# Binder replacements against a putative pre-16S rRNA nuclease

The target is a bacterial putative pre-16S rRNA nuclease.

Target sequence: MQRILCLDVGTKRIGVAISDPFGKTAQGITTLTRTTFPKDCVQILKILQEYDVEKIIIGLPTDLEDAEGPQAKKVRFFEEGLKKFLKENRLDIPIQFWDESFSSRDAESILLEGDLSRKKRRKVIDKLAAVLILQNYLNSYD

Starting minibinder sequence: SLRSAIRAGLRYLRDNDELDADELKAHARRIAAAAGLERVAEEFAYDFDHGKPENYMVNFIAFIVTILQKVRARQ

Modelled complex:
């Protein structure tokens, strides 16, 4: 079964989501705590092997102004290093950027409407971006 | 109505620390039916049947966002 993995690369953490075996829905897997780049890549490699991943999606702002910002540069740098790491480990897994500006407003609105406790919001926030980026990617085939 | 079904689902998230997969699927089905998007609820059932309970809340929120996006796209 072909799986698609999504990474939401932050400064301190990486949110991780995976597609179902049918390519219809995204679900959260984990949040990786970043340490060093090589150790971050090892953690990602373990996930790639566990789920038989065929493609990696990395969230990136595609708005012209955001695409040239410091966050976008950090994400592109991360992708370049990950790509080299995968080649060194003999993995031919394509990496594709996907727009993360899709519906952050909808997610924030839903969280506010739900009146969820701070504790509950924190439980979801670290994975939510990765899940929504991947779900938007999967929905694009409809 | 769609908004009332969504509010009921969100209230379930608010009022329960331990979320039940069958309850989430029931809420998803009611929301999807109100939107005329029943297939979406059946697709997302996988996330509750085969996902970890720690991810149920984020997966349910992603379901609601998906419904709203699809409703908006029909207009």
């Amino acid at each position: 079964m072909q799986r698609i993995l999504c990474l939401d690369v932050g400064t301190k953490r990486i949110g991780v989501a995976i597609s179902d075996p049918f390519g219809k829905t995204a679900q959260g897997i984990t949040t990786l705590t970043r340490t060093t780049f090589p150790k971050d890549c090892v953690q990602i490699l373990k996930i790639l092997q566990e789920y038989d991943v065929e493609k990696i999606i990395i969230g990136l702002p595609t708005d012209l102004e955001d695409a040239e910002g410091p966050q976008a540069k950090k994400v592109r740098f991360f992708e370049e290093g990950l790509k080299k790491f995968l080649k060194e480990n003999r993995l031919d897994i394509p990496i594709q950027f996907w727009d993360e500006s899709f519906s952050s407003r909808d997610a924030e609105s839903i969280l506010l409407e739900g009146d969820l406790s701070r504790k509950k919001r924190r439980k979801v926030i670290d994975k939510l971006a990765a899940v929504l980026i991947l779900q938007n990617y999967l929905n694009s085939y409809d | 109505s769609l908004r009332s079904a969504i509010r009921a689902g969100l209230r379930y998230l608010r009022d329960n620390d331990e979320l039940d997969a069958d309850e989430l699927k029931a809420h998803a089905r009611r929301i999807a039916a109100a939107a005329g998007l029943e297939r979406v609820a059946e697709e997302f059932a996988y996330d509750f049947d085969h996902g970890k309970p720690e991810n149920y809340m984020v997966n349910f929120i992603a379901f609601i966002v998906t419904i709203l996006q699809k409703v908006r796209a029909r207009q």

All structures and effects on binding here are computed rather than measured, so they may be mistaken.

## Q69I

Q: The starting binder is our template, the best design so far. Its Gln69, on helix 4, only grazes target Phe102, Ser103, Asp106, Asn136 and Asn139. What does Q69I do?

A: Affinity is expected to stay about the same, so the template stands. Isoleucine rests against target Phe102, but this hydrophobic contact seems to add little.

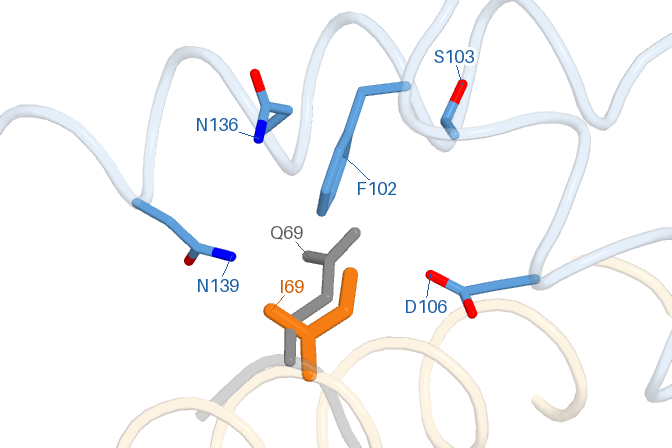
Q69I near target Phe102, Ser103, Asp106, Asn136 and Asn139, with the old side chain gray, the new one orange and target residues blue. These views use one predicted model apiece and draw its polar contacts as dashes; the discussion ignores those that don't recur across predictions.

## R7E

Q: Binder Arg7, on helix 1, forms a salt bridge with target Glu113. What happens when R7E reverses its charge?

A: Predicted affinity hardly moves, and the template is kept. Glu7 sits near the like charge of target Glu113, which suggests that the original pairing contributes little.

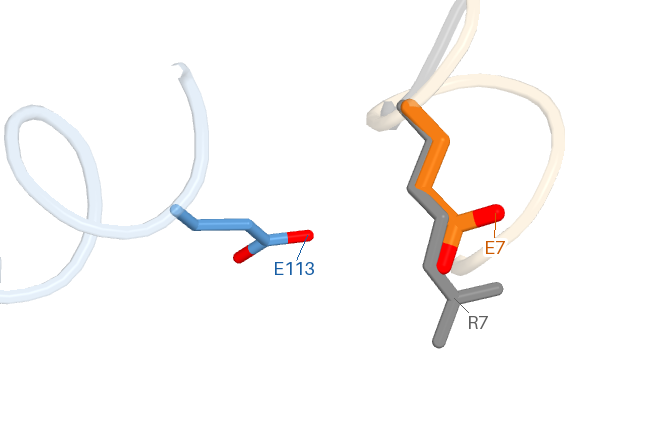
R7E beside target Glu113.

## E43Q

Q: On helix 3, binder Glu43 lies against target Lys24. How does E43Q fare?

A: It is expected to leave affinity much as it is, and is not adopted. Glutamine keeps the contact with target Lys24, which apparently needs no negative charge.

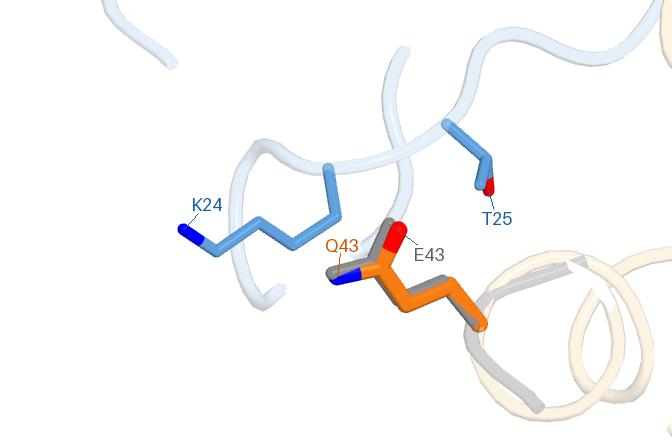
E43Q with target Lys24 and Thr25.

## G51A

Q: Binder Gly51 sits in a loop, just within reach of target Gln27. What comes of adding a methyl group with G51A?

A: No real change in affinity is expected, so glycine stays. Alanine also only brushes target Gln27. Nearby, binder Tyr46 meets target Phe22 and binder Asp47 approaches the like charge of target Asp20, effects that may cancel.

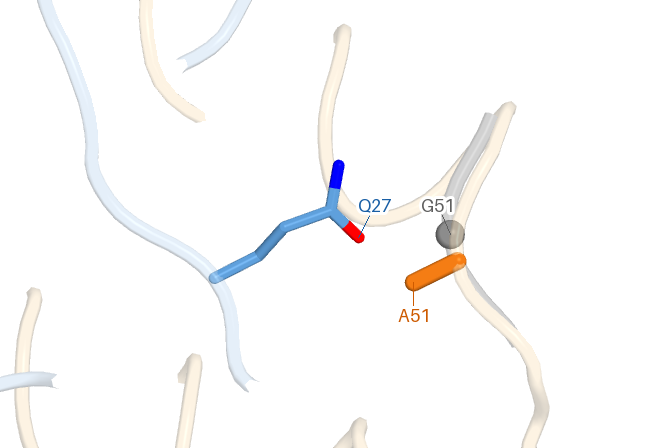
G51A near target Gln27.

## N59Y

Q: Binder Asn59, on helix 4, touches target Gln27 and hydrogen-bonds to the backbone of target Gly28. What follows from N59Y?

A: This replacement is expected to reduce affinity greatly and is rejected. Tyrosine finds no stable contact, binder Glu43 loses target Lys24, and binder Phe44 loses target Thr25 and Gln135. The ring is probably too bulky for this site and disturbs neighboring helix 3.

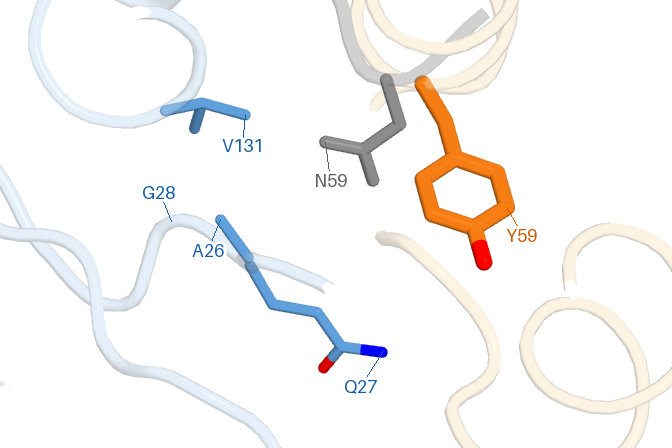
N59Y among target Ala26, Gln27, Gly28 and Val131.

## D47Q

Q: Binder Asp47, on helix 3, hydrogen-bonds to target Thr25 and leans on target Gln27. Does D47Q make a difference?

A: Predicted affinity is about level, and the template stands. Glutamine hydrogen-bonds to target Gln27 and to both the side chain and backbone of Thr25, while binder Tyr46 reaches target Phe22. The cost of ordering a longer side chain may offset these gains.

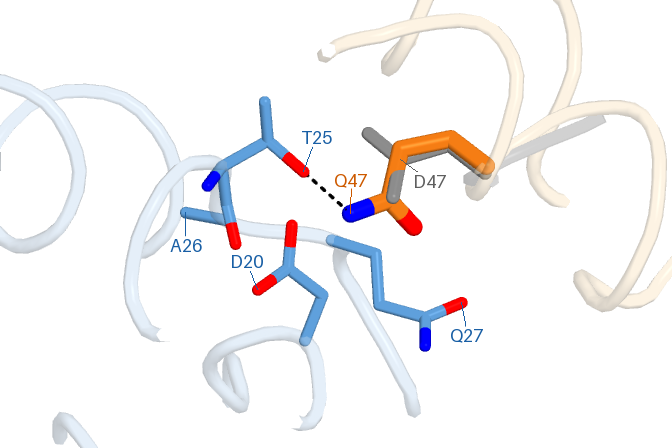
D47Q with target Asp20, Thr25, Ala26 and Gln27.

## E43N

Q: What if E43N both shortens and neutralizes binder Glu43, the neighbor of target Lys24?

A: The mutant is expected to bind much like the template and is set aside. Asparagine still reaches target Lys24. Binder Asn59 loses its hydrogen bond to target Gly28, hinting that losing this bond alone would not explain N59Y.

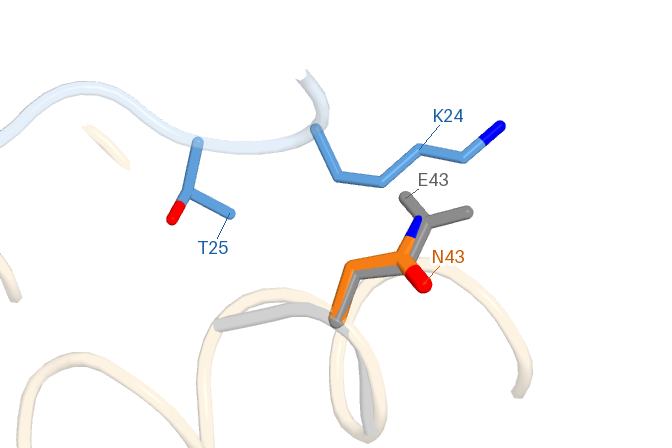
E43N beside target Lys24 and Thr25.

## D17Q

Q: Binder Asp17, in the loop after helix 1, makes a salt bridge with target Lys120. What is the effect of D17Q?

A: Little change in affinity is predicted, and aspartate remains. Glutamine has no lasting contact with the target, so the salt bridge appears dispensable.

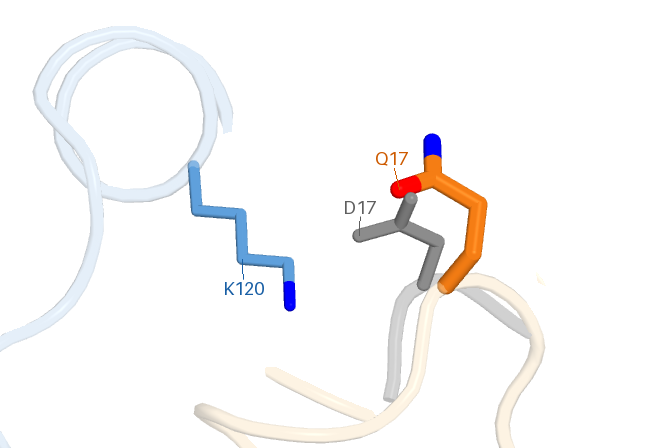
D17Q near target Lys120.

## I61T

Q: Binder Ile61, on helix 4, nestles against target Ile110, Val124 and Leu128. How does the smaller, more polar side chain of I61T do?

A: Affinity is expected to hold steady, leaving the template in place. Threonine touches target Leu111 and Val124. Among other shifts, binder Leu13 and Arg14 meet target Leu116, and binder Val65 trades target Asp106 for Ala107. This repacking may make up for the lost bulk.

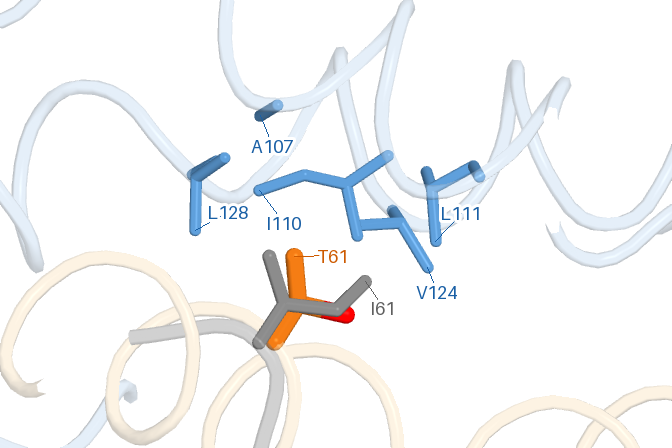
I61T among target Ala107, Ile110, Leu111, Val124 and Leu128.

## R14Y

Q: Binder Arg14, near the end of helix 1, contacts target Asp115, and its backbone hydrogen-bonds to target Lys120. What does R14Y bring?

A: It is expected to reduce affinity and is dropped. Tyrosine lies against target Gly114 and Leu116, while target Lys120 loses its links to binder Asp17 and the backbone at binder positions 13 and 14. Accommodating the ring probably shifts the helix end relative to the lysine.

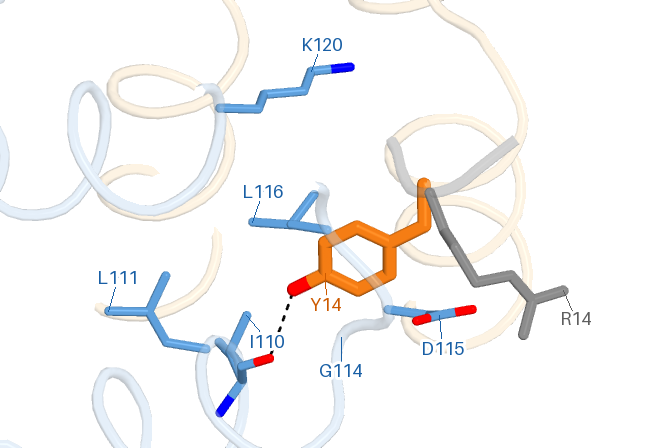
R14Y with target Gly114, Asp115, Leu116 and Lys120 among the residues shown.

## R14L

Q: R14L puts a smaller hydrophobic residue at the same binder position, where arginine engages target Asp115 and Lys120. How does it compare with the template?

A: Reduced affinity is again expected, so arginine stays. Leucine contacts target Leu116, and target Lys120 loses binder Asp17 and the backbone at binder positions 14 and 16. Since D17Q is tolerated, the backbone bonds are the likelier cause.

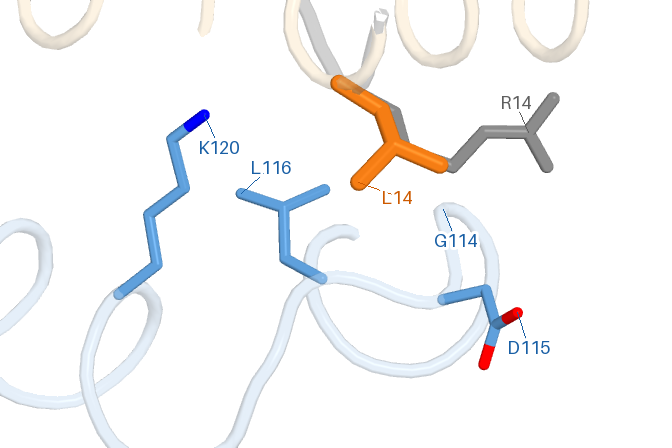
R14L near target Gly114, Asp115, Leu116 and Lys120.

## D47N

Q: Binder Asp47 contacts target Thr25 and Gln27. What happens when D47N swaps its acid for an amide of similar size?

A: The replacement is expected to enhance affinity, and this mutant becomes the template. Asparagine keeps both contacts and adds a hydrogen bond to the backbone of target Ala26. Binder Tyr46 gains target Phe22, while binder Arg7 loses target Glu113.

D47Q also removes the charge and gains the Phe22 contact, without a predicted benefit. The likely advantage is therefore a hydrogen-bond donor held at just the length that suits the target backbone.

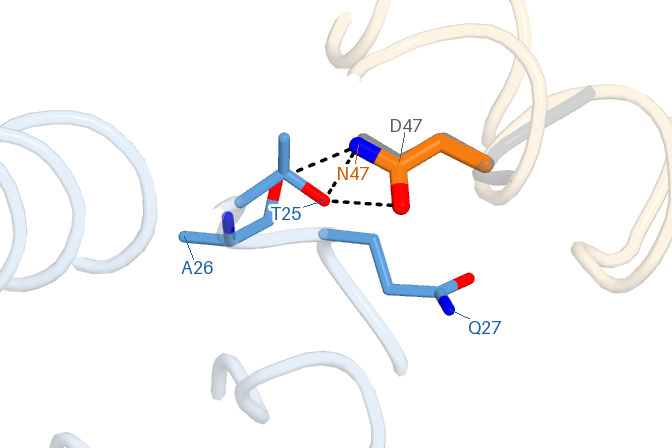
D47N with target Thr25, Ala26 and Gln27.

## D15N

Q: Binder Asp15, on helix 1, has only a glancing contact with target Lys120. What does D15N do to the new template?

A: Affinity is predicted to be similar, and the replacement is not kept. Asparagine remains on the fringe. Binder Arg14 gains a hydrogen bond to the backbone of target Gly114 and binder Leu10 loses target Ile110, with no evident net effect.

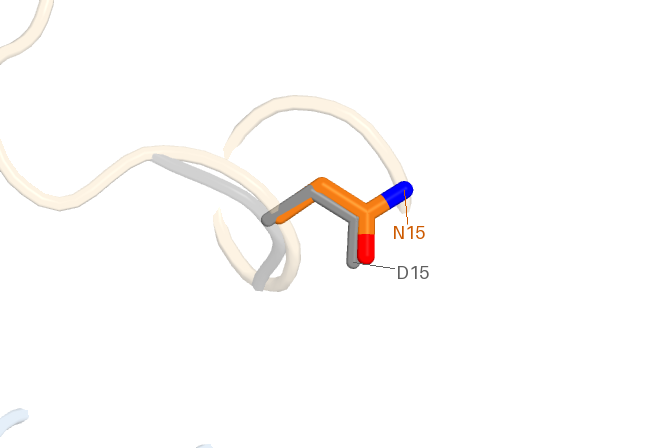
D15N, with no target residue close enough to be drawn.

## V58T

Q: Binder Val58, on helix 4, sits against target Val124, Lys127 and Leu128. What comes of introducing a hydroxyl with V58T?

A: The expected affinity is essentially unchanged, so valine stays. Threonine loses target Val124 but keeps Lys127 and Leu128, probably because its branched shape resembles valine's.

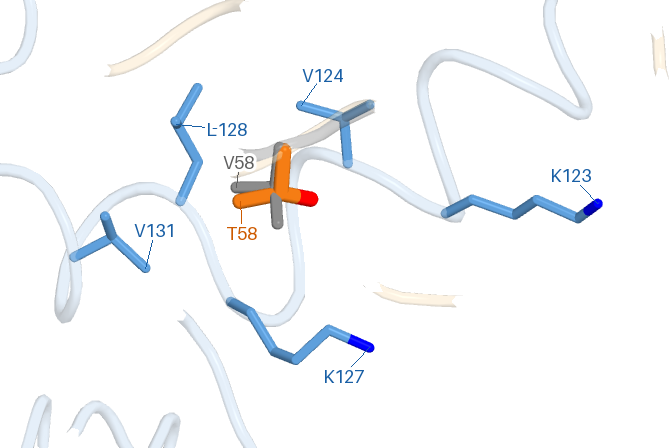
V58T among target Lys123, Val124, Lys127, Leu128 and Val131.

## T66D

Q: Binder Thr66, on helix 4, scarcely reaches target Gln135 and Asn139. How does T66D fare?

A: Enhanced affinity is expected, and T66D joins D47N in the template. Aspartate settles against target Gln135 and hydrogen-bonds to Asn139. Binder Ala62 also meets target Val131, although binder Lys70 loses its salt bridge with target Asp142. A carboxylate readily accepts hydrogen bonds from amides, which plausibly explains the gain.

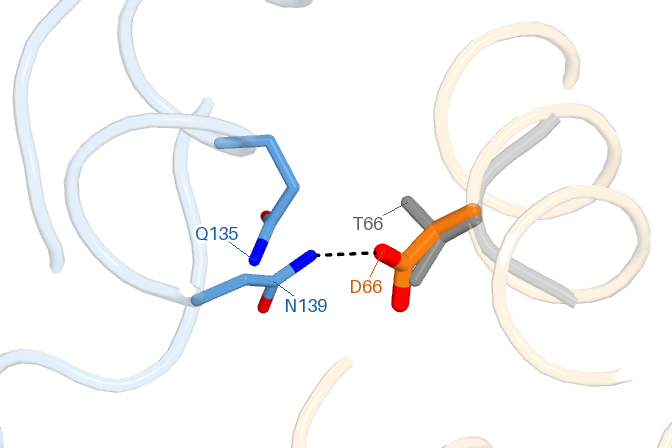
T66D beside target Gln135 and Asn139.

## L13R

Q: Binder Leu13, on helix 1, hydrogen-bonds to target Lys120 through its backbone. What results from changing the side chain with L13R?

A: The mutant is expected to have sharply reduced affinity and is discarded. Arginine contacts target Leu116, while target Lys120 loses binder Asp17 and the backbone at binder positions 13, 14 and 16. Leucine probably helps position the helix end so that its carbonyls can receive the lysine.

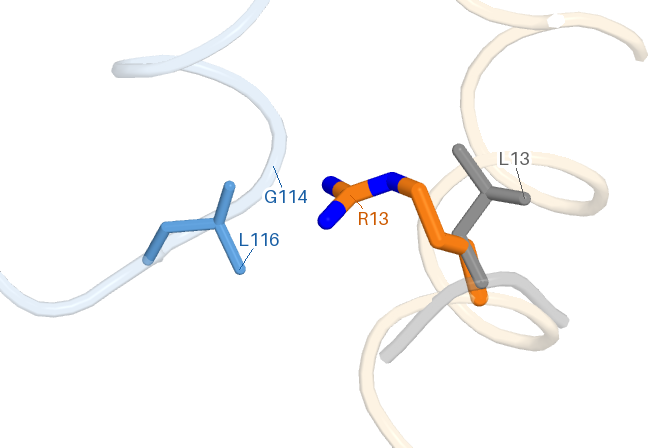
L13R near target Gly114 and Leu116.

## E43R

Q: Binder Glu43 still rests against target Lys24. What if E43R makes it positive?

A: Predicted affinity stays about level, and the template is retained. Arginine touches target Lys24 despite their like charges and forms a salt bridge with target Asp142, so repulsion and attraction may balance.

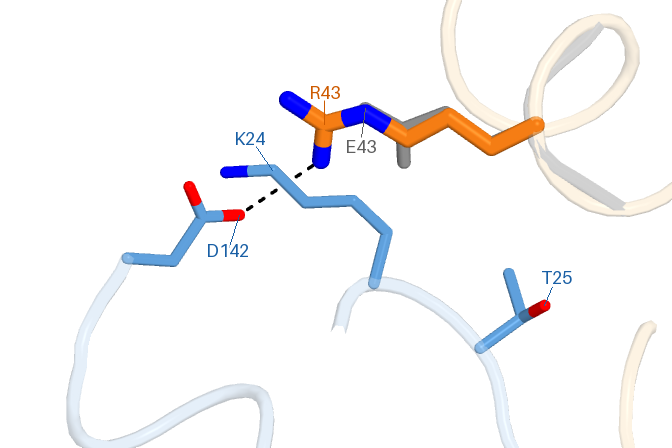
E43R with target Lys24, Thr25 and Asp142.

## R3L

Q: Binder Arg3, early in helix 1, forms a salt bridge with target Glu113. What does R3L change?

A: Affinity is expected to be much the same, so arginine remains. Leucine makes no persistent target contact. As with R7E, a single pairing with target Glu113 seems to matter little.

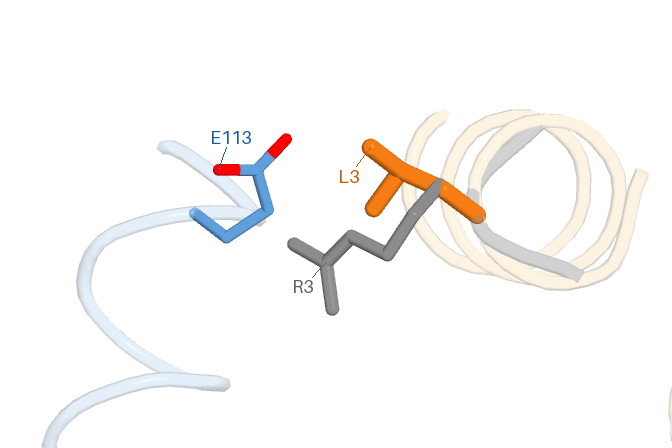
R3L near target Glu113.

## What the target wants from a binder

The best design overall is D47N+T66D, which is expected to have much higher affinity than the starting binder.

Final sequence: SLRSAIRAGLRYLRDNDELDADELKAHARRIAAAAGLERVAEEFAYNFDHGKPENYMVNFIAFIVDILQKVRARQ

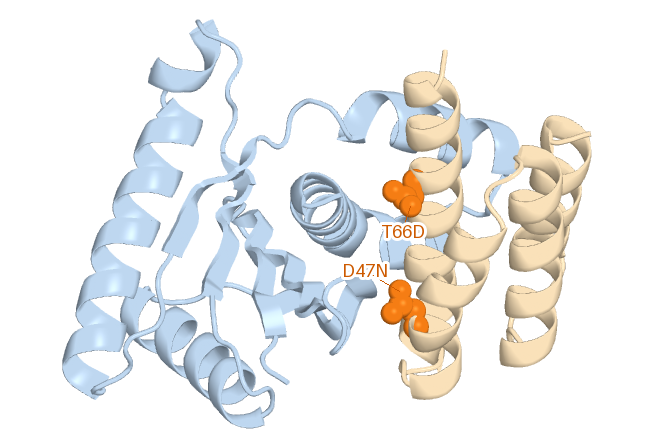
The final complex, with the target pale blue, the binder pale orange and the D47N+T66D side chains as orange spheres.

The predictions favor closely fitted polar side chains at two binder positions: asparagine at 47, facing target Thr25 and the Ala26 backbone, and aspartate at 66, facing target Gln135 and Asn139. Binder helix 4 also covers a hydrophobic surface that includes target Ile110, Val124, Leu128 and Val131, though threonine is tolerated at either binder position 58 or 61.

They also favor keeping binder Leu13 and Arg14, whose backbone joins that of Asn16 in holding target Lys120, and a compact asparagine at binder position 59. The replacements to avoid are arginine at 13, tyrosine or leucine at 14, and tyrosine at 59. Individual charges at binder positions 3, 7, 15, 17 and 43 have little effect on predicted affinity.